# Substitutions in a nanobody modelled against acetoacetate decarboxylase

## Starting design

The starting design is a 124-residue nanobody (VHH) modelled against acetoacetate decarboxylase from Streptosporangiales, with all three CDR loops touching the target.

Target sequence: MGEEARPALMLKVIPPKLLVPYLSGRRTFISGYVYRAQDCDHLATPADYVAALDLGFTGSELTPEVPELYILRWRAHDVDTYTVPYGPLMGGDWHDRPPFTGTGFTSSREHVIPQFHTMPMPIPAGAEIVHLTAAGARPFAVFDGLTWRPAG

Starting nanobody: EVQLVESGGGLVQPGGSLRLSCAASGRIVIIYYMGWYRQAPGKGRELVAGIDGLTGSTGYADSVKGRFTISRDNAKNTLYLQMNSLRPEDTAVYYCAFRVLLVEGGVFRLYDYWGQGTLVTVSS

A model of the two together, with the target as the first chain:
């Protein structure tokens, strides 16, 4: 595969309730609202991600004050899996709860990030989990195709 | 190996205060849950208070709401229980419990650990 055909790196902030299910192998798929990592390059802290991706909505487990996040990252080998979830104002008919906006972007005025959706898809081999704190991001785990392994 | 060490129990008069501590040692990857339980003589073990280790959300038994405060120090893997306005019916052995994620054999595994207990006696 040539370098110019390199798949986009995608990310999703793992909801706290799903972290242990992922790591223990009880949850085996990725689904829902996802983002390109390149569109998030300016985000550094847990608070940045929560604000920019509108993850602090009513009923969310996440707030801007959370001390840490775990972020799932993977290469998007099948682009047909991903759609832009347009609502009626953009000519689509998609309806959902937050963090859905219907505009194709996040709702933050300061952080306009393209928003994608995927139906349930298998976790690709080579997927990563990154541990993010105010001190920065550290590799946490790597998926070998069957099992999550500690990074390092 | 993970060990939980409680401290802070003792004898106190009704209306008094105590602060329990529970320090976790060992190579813990993630603390998923932390809680305080108590067992009075001849009774079953009951939940007193708990903290979700990932979100920090807390919960309390009705019998202690407004009098007890659960808190944690994530940097030290330590759980606290501040007990105010103590009553004779609070007399019990208090246990801390952690649900933790460890690495064993190159994989993540979930375990429950309990402390050995610390006695709290509320008596005049």
């Amino acid at each position: 595969m040539g370098e110019e055909a390199r798949p986009a790196l995608m990310l999703k902030v793992i909801p706290p309730k799903l972290l242990v299910p992922y790591l223990s192998g009880r949850r085996t798929f990725i689904s829902g609202y996802v983002y390109r990592a390149q569109d998030c390059d300016h985000l550094a802290t847990p608070a940045d991600y929560v604000a920019a991706l509108d993850l602090g909505f009513t009923g969310s487990e996440l707030t801007p004050e959370v001390p840490e996040l775990y972020i799932l990252r993977w290469r998007a080998h099948d682009v047909d899996t991903y759609t832009v979830p347009y609502g009626p104002l953009m000519g689509g008919d998609w309806h959902d709860r937050p963090p859905f906006t219907g505009t194709g972007f996040t709702s933050s005025r300061e952080h306009v990030i393209p928003q994608f959706h995927t139906m349930p898809m298998p976790i690709p081999a080579g997927a990563e989990i990154v541990h993010l704190t105010a001190a920065g991001a550290r590799p946490f785990a790597v998926f070998d195709g069957l099992t999550w392994r500690p990074a390092g | 190996e993970v060990q939980l060490v409680e401290s802070g129990g003792g004898l106190v008069q009704p209306g008094g205060s105590l602060r329990l501590s529970c320090a976790a040692s060992g190579r813990i990857v993630i603390i998923y849950y932390m809680g305080w339980y108590r067992q009075a003589p001849g009774k079953g073990r009951e939940l007193v208070a708990g903290i979700d280790g990932l979100t920090g959300s807390t919960g309390y038994a009705d019998s202690v709401k407004g009098r007890f405060t659960i808190s944690r120090d994530n940097a030290k893997n330590t759980l606290y229980l501040q007990m105010n306005s103590l009553r004779p019916e609070d007399t019990a052995v208090y246990y801390c419990a952690f649900r933790v994620l460890l690495v064993e054999g190159g994989v993540f595994r979930l375990y429950d650990y309990w402390g050995q207990g610390t006695l709290v006696t509320v008596s005049s």

Residues are numbered sequentially along each chain, not by an antibody scheme. In CDR1, V29 rests on target F140, I30 on L19, Y70 and F140, and Y32 on V20. In CDR2, L54 and T55 meet the target helix around P16. CDR3 spans from that helix (V20, L23) to the target strands carrying F140, A141 and W148 to P150.

All structures and binding outcomes here are computational estimates, and none has been measured. Each mutant is built on and compared with the best design so far, called the template.

## F108I and L110F

Binder F108 lies against target L23, F140, A141, W148, R149 and P150, and binder L110 against V20. With F108I and L110F, predicted binding is about level, and the template stays. The nanobody adopts a different pose: I108 touches target L19 and forms a backbone hydrogen bond to Y70, while F110 meets F140 and P150. The new phenylalanine may take over part of the old one's role.

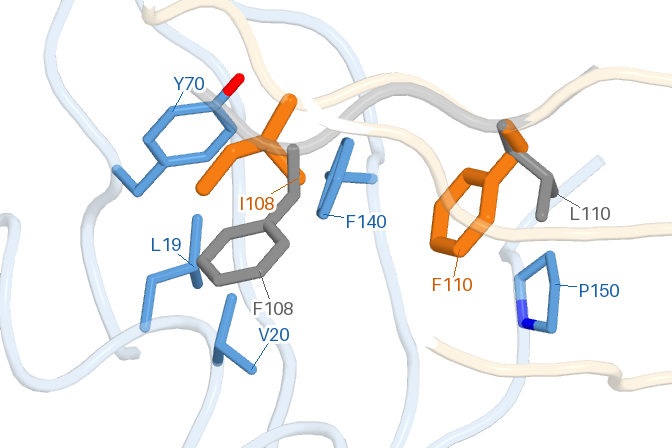
F108I and L110F near target L19, V20, Y70, F140 and P150, with the old binder laid onto the new pose (old side chains gray, new orange, target blue). Dashes in these pictures mark polar contacts in a single prediction; the text goes by what most predictions agree on, which may be fewer bonds.

## T55F and L101Y

Binder T55 contacts target P16 and E61, and binder L101 contacts L23. The complex bearing T55F and L101Y is predicted to be far looser than the template's. No reliable pose emerges; either ring could be too bulky for its site.

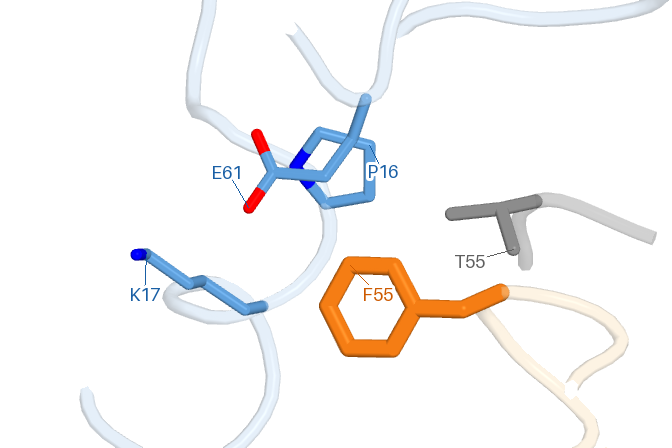
T55F beside target P16, K17 and E61.

## F108L and L110M

These substitutions replace the binder ring that bridges the target's helix and strands, and the leucine on target V20. They are expected to leave the nanobody binding less tightly. Its placement is uncertain. Unlike the first mutant, it has no aromatic residue at either position, which may explain the difference.

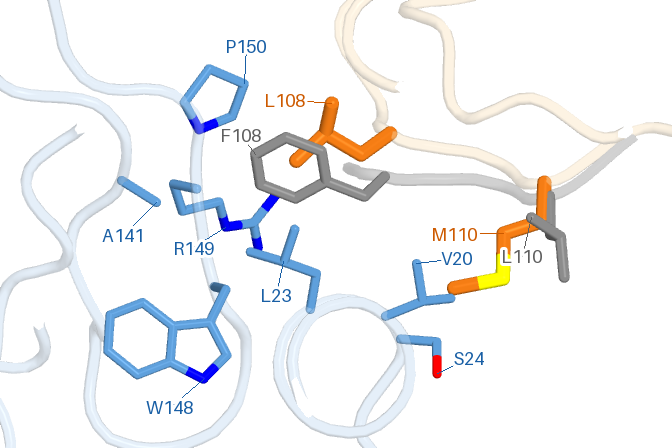
F108L and L110M laid onto the earlier pose, near target V20, L23, W148 and P150.

## G105P

Binder G105 only grazes target R149. For G105P, predicted binding is down. No dependable structure is obtained, but proline may restrict a CDR3 turn that glycine makes easily.

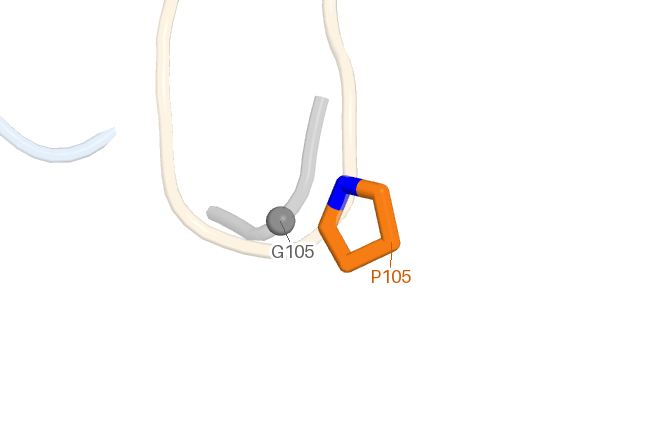
G105P, with no target residue close enough to be drawn.

## L54F and L101V

Binder L54 sits on target P16 and L19, and binder L101 on L23. The complex with L54F and L101V is predicted to be tighter, and this mutant becomes the template. F54 keeps the leucine's contacts and adds target V20, which V101 just brushes. Elsewhere, binder V107 gains target R149 and binder L110 gains S24. Fuller coverage of the hydrophobic helix by the ring is a plausible cause, although the two substitutions are not tested separately.

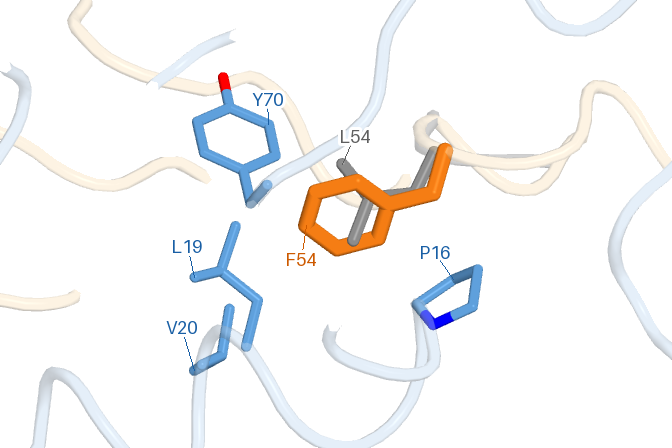
L54F among target P16, L19, V20 and Y70.

## D112K

Binder D112, late in CDR3, has no persistent contact with the target. D112K is expected to leave the nanobody binding more tightly, and it is carried forward. K112 makes no lasting contact either, so contacts do not explain the gain. The charge reversal might act through loop conformation or longer-range electrostatics.

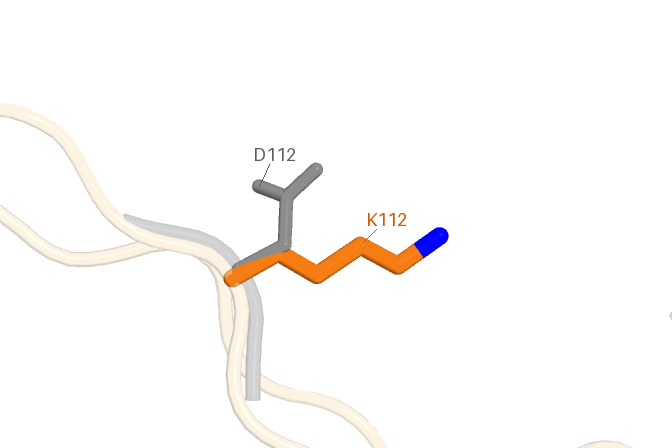
D112K, with no target residue near enough to show.

## V100G and G105P

Binder V100 makes no stable target contact, and G105 lightly touches target R149. With V100G and G105P, computed binding falls sharply. Neither new residue engages the target; binder I30 gains target F140, while F54 loses V20. Removing a side chain at one point and stiffening the backbone at another may distort CDR3, in keeping with the result for G105P alone.

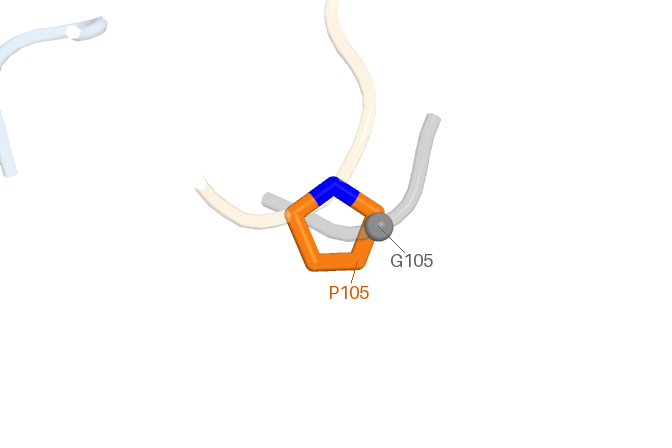
G105P, with the old binder laid onto the new pose and no target residue within drawing range.

## G106L and F108E

Binder G106 skims target R149 and P150, next to the site that F108 fills. The complex carrying G106L and F108E is predicted to be much looser and has no well-defined pose. Burying a carboxylate among target L23, F140 and W148 is probably costly, and leucine may also strain the turn.

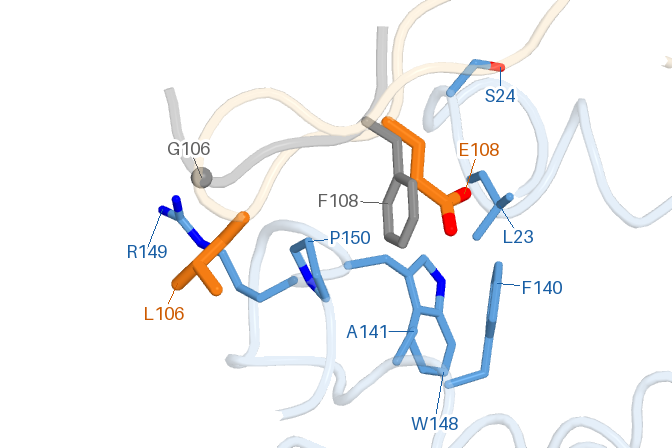
F108E and G106L laid onto the earlier pose, near target L23, F140, W148, R149 and P150.

## V29P and F54W

Binder V29 touches target F140, and binder F54 covers P16, L19 and V20. V29P and F54W are expected to leave binding far weaker. P29 loses hold of the target, while W54 keeps P16 and L19 but trades V20 for Y70. The lost CDR1 contact, a poorer fit of the larger ring, or both may be responsible.

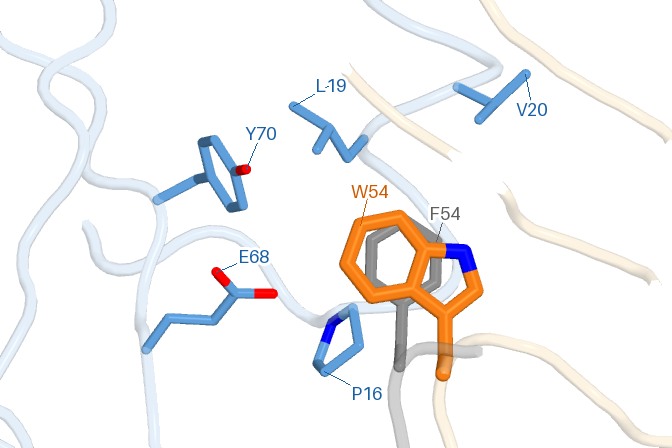
F54W among target P16, L19, V20, E68 and Y70.

## I30L and F108I

In this template, binder I30 rests on target L19, and F108 still links target L23 to the strands. For I30L with F108I, predicted binding drops steeply. The mutant cannot be placed with confidence. Isoleucine lacks the ring's broad face, and here there is no phenylalanine at binder position 110 that might compensate.

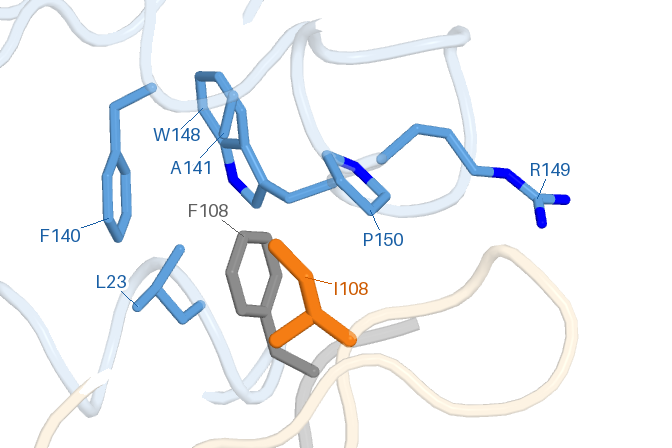
F108I among target L23, F140, A141, W148, R149 and P150.

## I30W and V103W

Binder I30 contacts target L19, and binder V103 contacts P150. The modelled complex with I30W and V103W is far looser than the template's. No trustworthy pose is available, but tryptophan may overfill one or both sites.

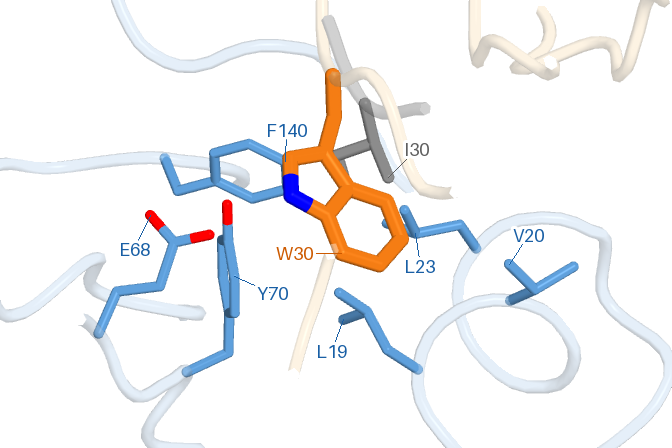
I30W near target L19, V20, L23, Y70 and F140.

## F54W and F108L

Binder F54 lies on the target helix, and F108 between the helix and strands. F54W and F108L are predicted to leave the nanobody binding much less tightly. The pose is unresolved. Each substitution has already appeared in an unfavorable pair, suggesting that phenylalanine suits both sites without showing which matters more.

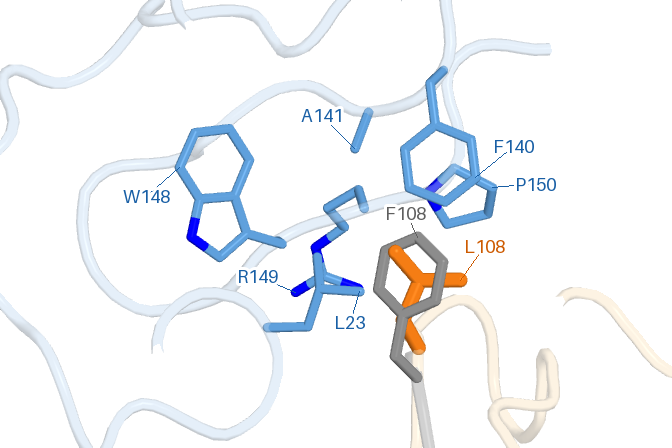
F108L beside target L23, F140, W148 and P150.

## I30L and F108G

I30L moves the branch point of the binder side chain on target L19, and F108G removes the ring lying against F140 and W148. Computed binding is down by a wide margin, with no settled pose. Glycine would leave that hydrophobic site empty, although I30L may contribute.

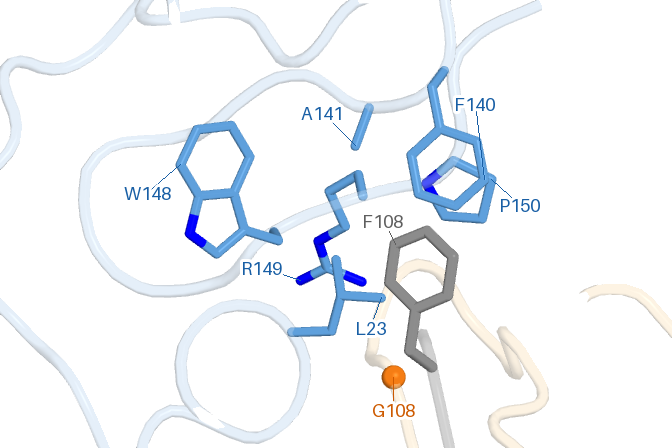
F108G laid onto the earlier pose, near target L23, F140, W148 and P150.

## I30Y and V101P

Binder I30 leans on target L19, while binder V101 makes only glancing contact with V20 and L23. The complex bearing I30Y and V101P is expected to be far looser. Its geometry is uncertain; tyrosine may crowd the CDR1 site, and proline may disrupt the CDR3 backbone.

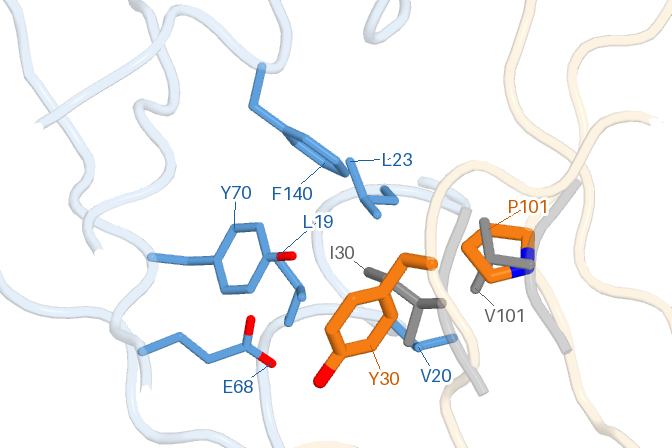
I30Y and V101P near target L19, V20, L23, Y70 and F140.

## G106F and F108Y

Binder G106 lies at the edge of target R149 and P150, and F108 reaches both of these as well as L23, F140, A141 and W148. G106F and F108Y leave predicted binding much weaker. F106 only grazes target W148 to P150. Y108 forms a hydrogen bond to the backbone of target F140 but loses A141 and R149. The hydroxyl may displace the ring, or the loop may need glycine at 106; the new bond apparently does not offset the cost.

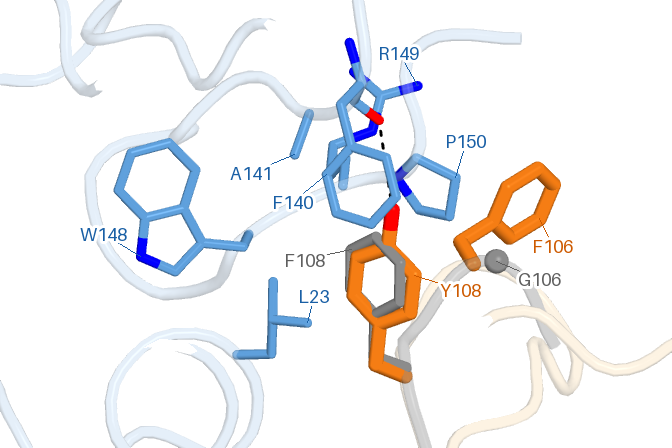
F108Y and G106F near target L23, F140, A141, W148, R149 and P150.

## V107I and L110P

Binder V107 rests on target R149, and binder L110 on V20 and S24. The complex with V107I and L110P is predicted to be tighter, and the mutant becomes the template. I107 adds target T147, and P110 keeps the leucine's contacts. Binder I30 picks up target F140 and binder T55 picks up P16, although binder D52 now approaches the like-charged target E61. Isoleucine's extra reach and proline's stiffening of the loop could each help.

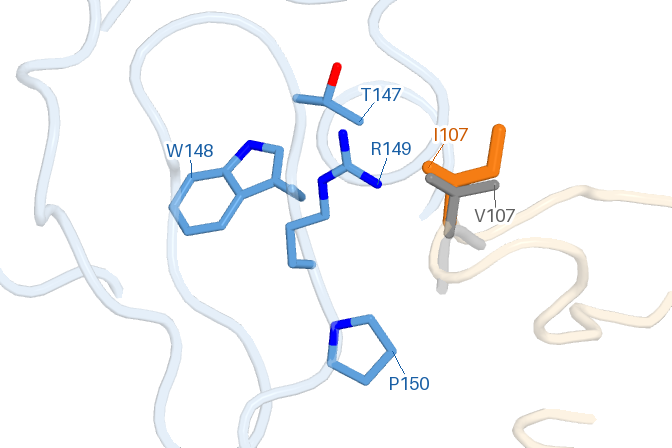
V107I beside target T147, W148, R149 and P150.

## V101K

Binder V101 now sits against target V20. V101K is expected to leave the nanobody binding far less tightly, and the template is retained. No convincing pose is found, plausibly because a long, charged side chain is poorly accommodated on this nonpolar face of the helix.

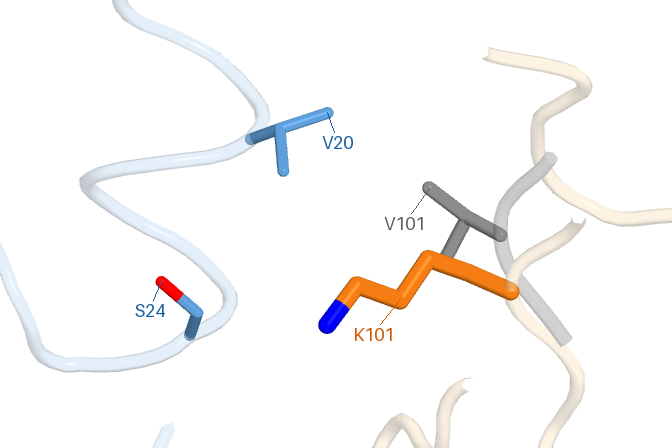
V101K beside target V20 and S24.

## Best design

The best design combines L54F, L101V, V107I, L110P and D112K. Its predicted binding is far better than that of the starting design, and its interface is modelled with moderate confidence.

Final nanobody: EVQLVESGGGLVQPGGSLRLSCAASGRIVIIYYMGWYRQAPGKGRELVAGIDGFTGSTGYADSVKGRFTISRDNAKNTLYLQMNSLRPEDTAVYYCAFRVVLVEGGIFRPYKYWGQGTLVTVSS

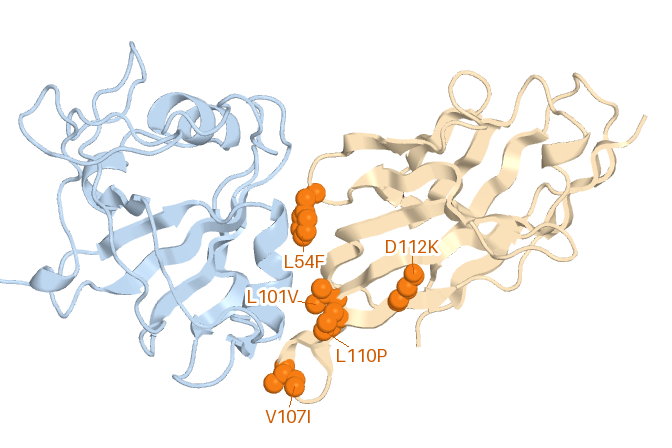
The whole final complex, with the target pale blue, the binder pale orange and side chains that differ from the start as orange spheres.

## What the target wants from a binder

The predictions favor a largely hydrophobic surface built around two binder phenylalanines: F108 between target L23 and the strands, and F54 over target P16, L19, V20 and Y70. Every mutant replacing F108 fares worse, except one that gains F110 and changes pose, though all carry a second substitution.

Compact nonpolar binder residues are favored around these rings: V29 and I30 on target F140, V101 on V20, V103 on P150, I107 on T147 and R149, and P110 on V20 and S24. Binder Y32 and T55 complete the helix contacts, and lysine is preferred to aspartate at 112 despite making no steady contact.

The clearest changes to avoid, each tested alone, are lysine at binder position 101 and proline at 105. Paired substitutions also argue against large aromatics at 30, tryptophan at 54, bulky replacements for G106, and a charged or absent side chain at 108.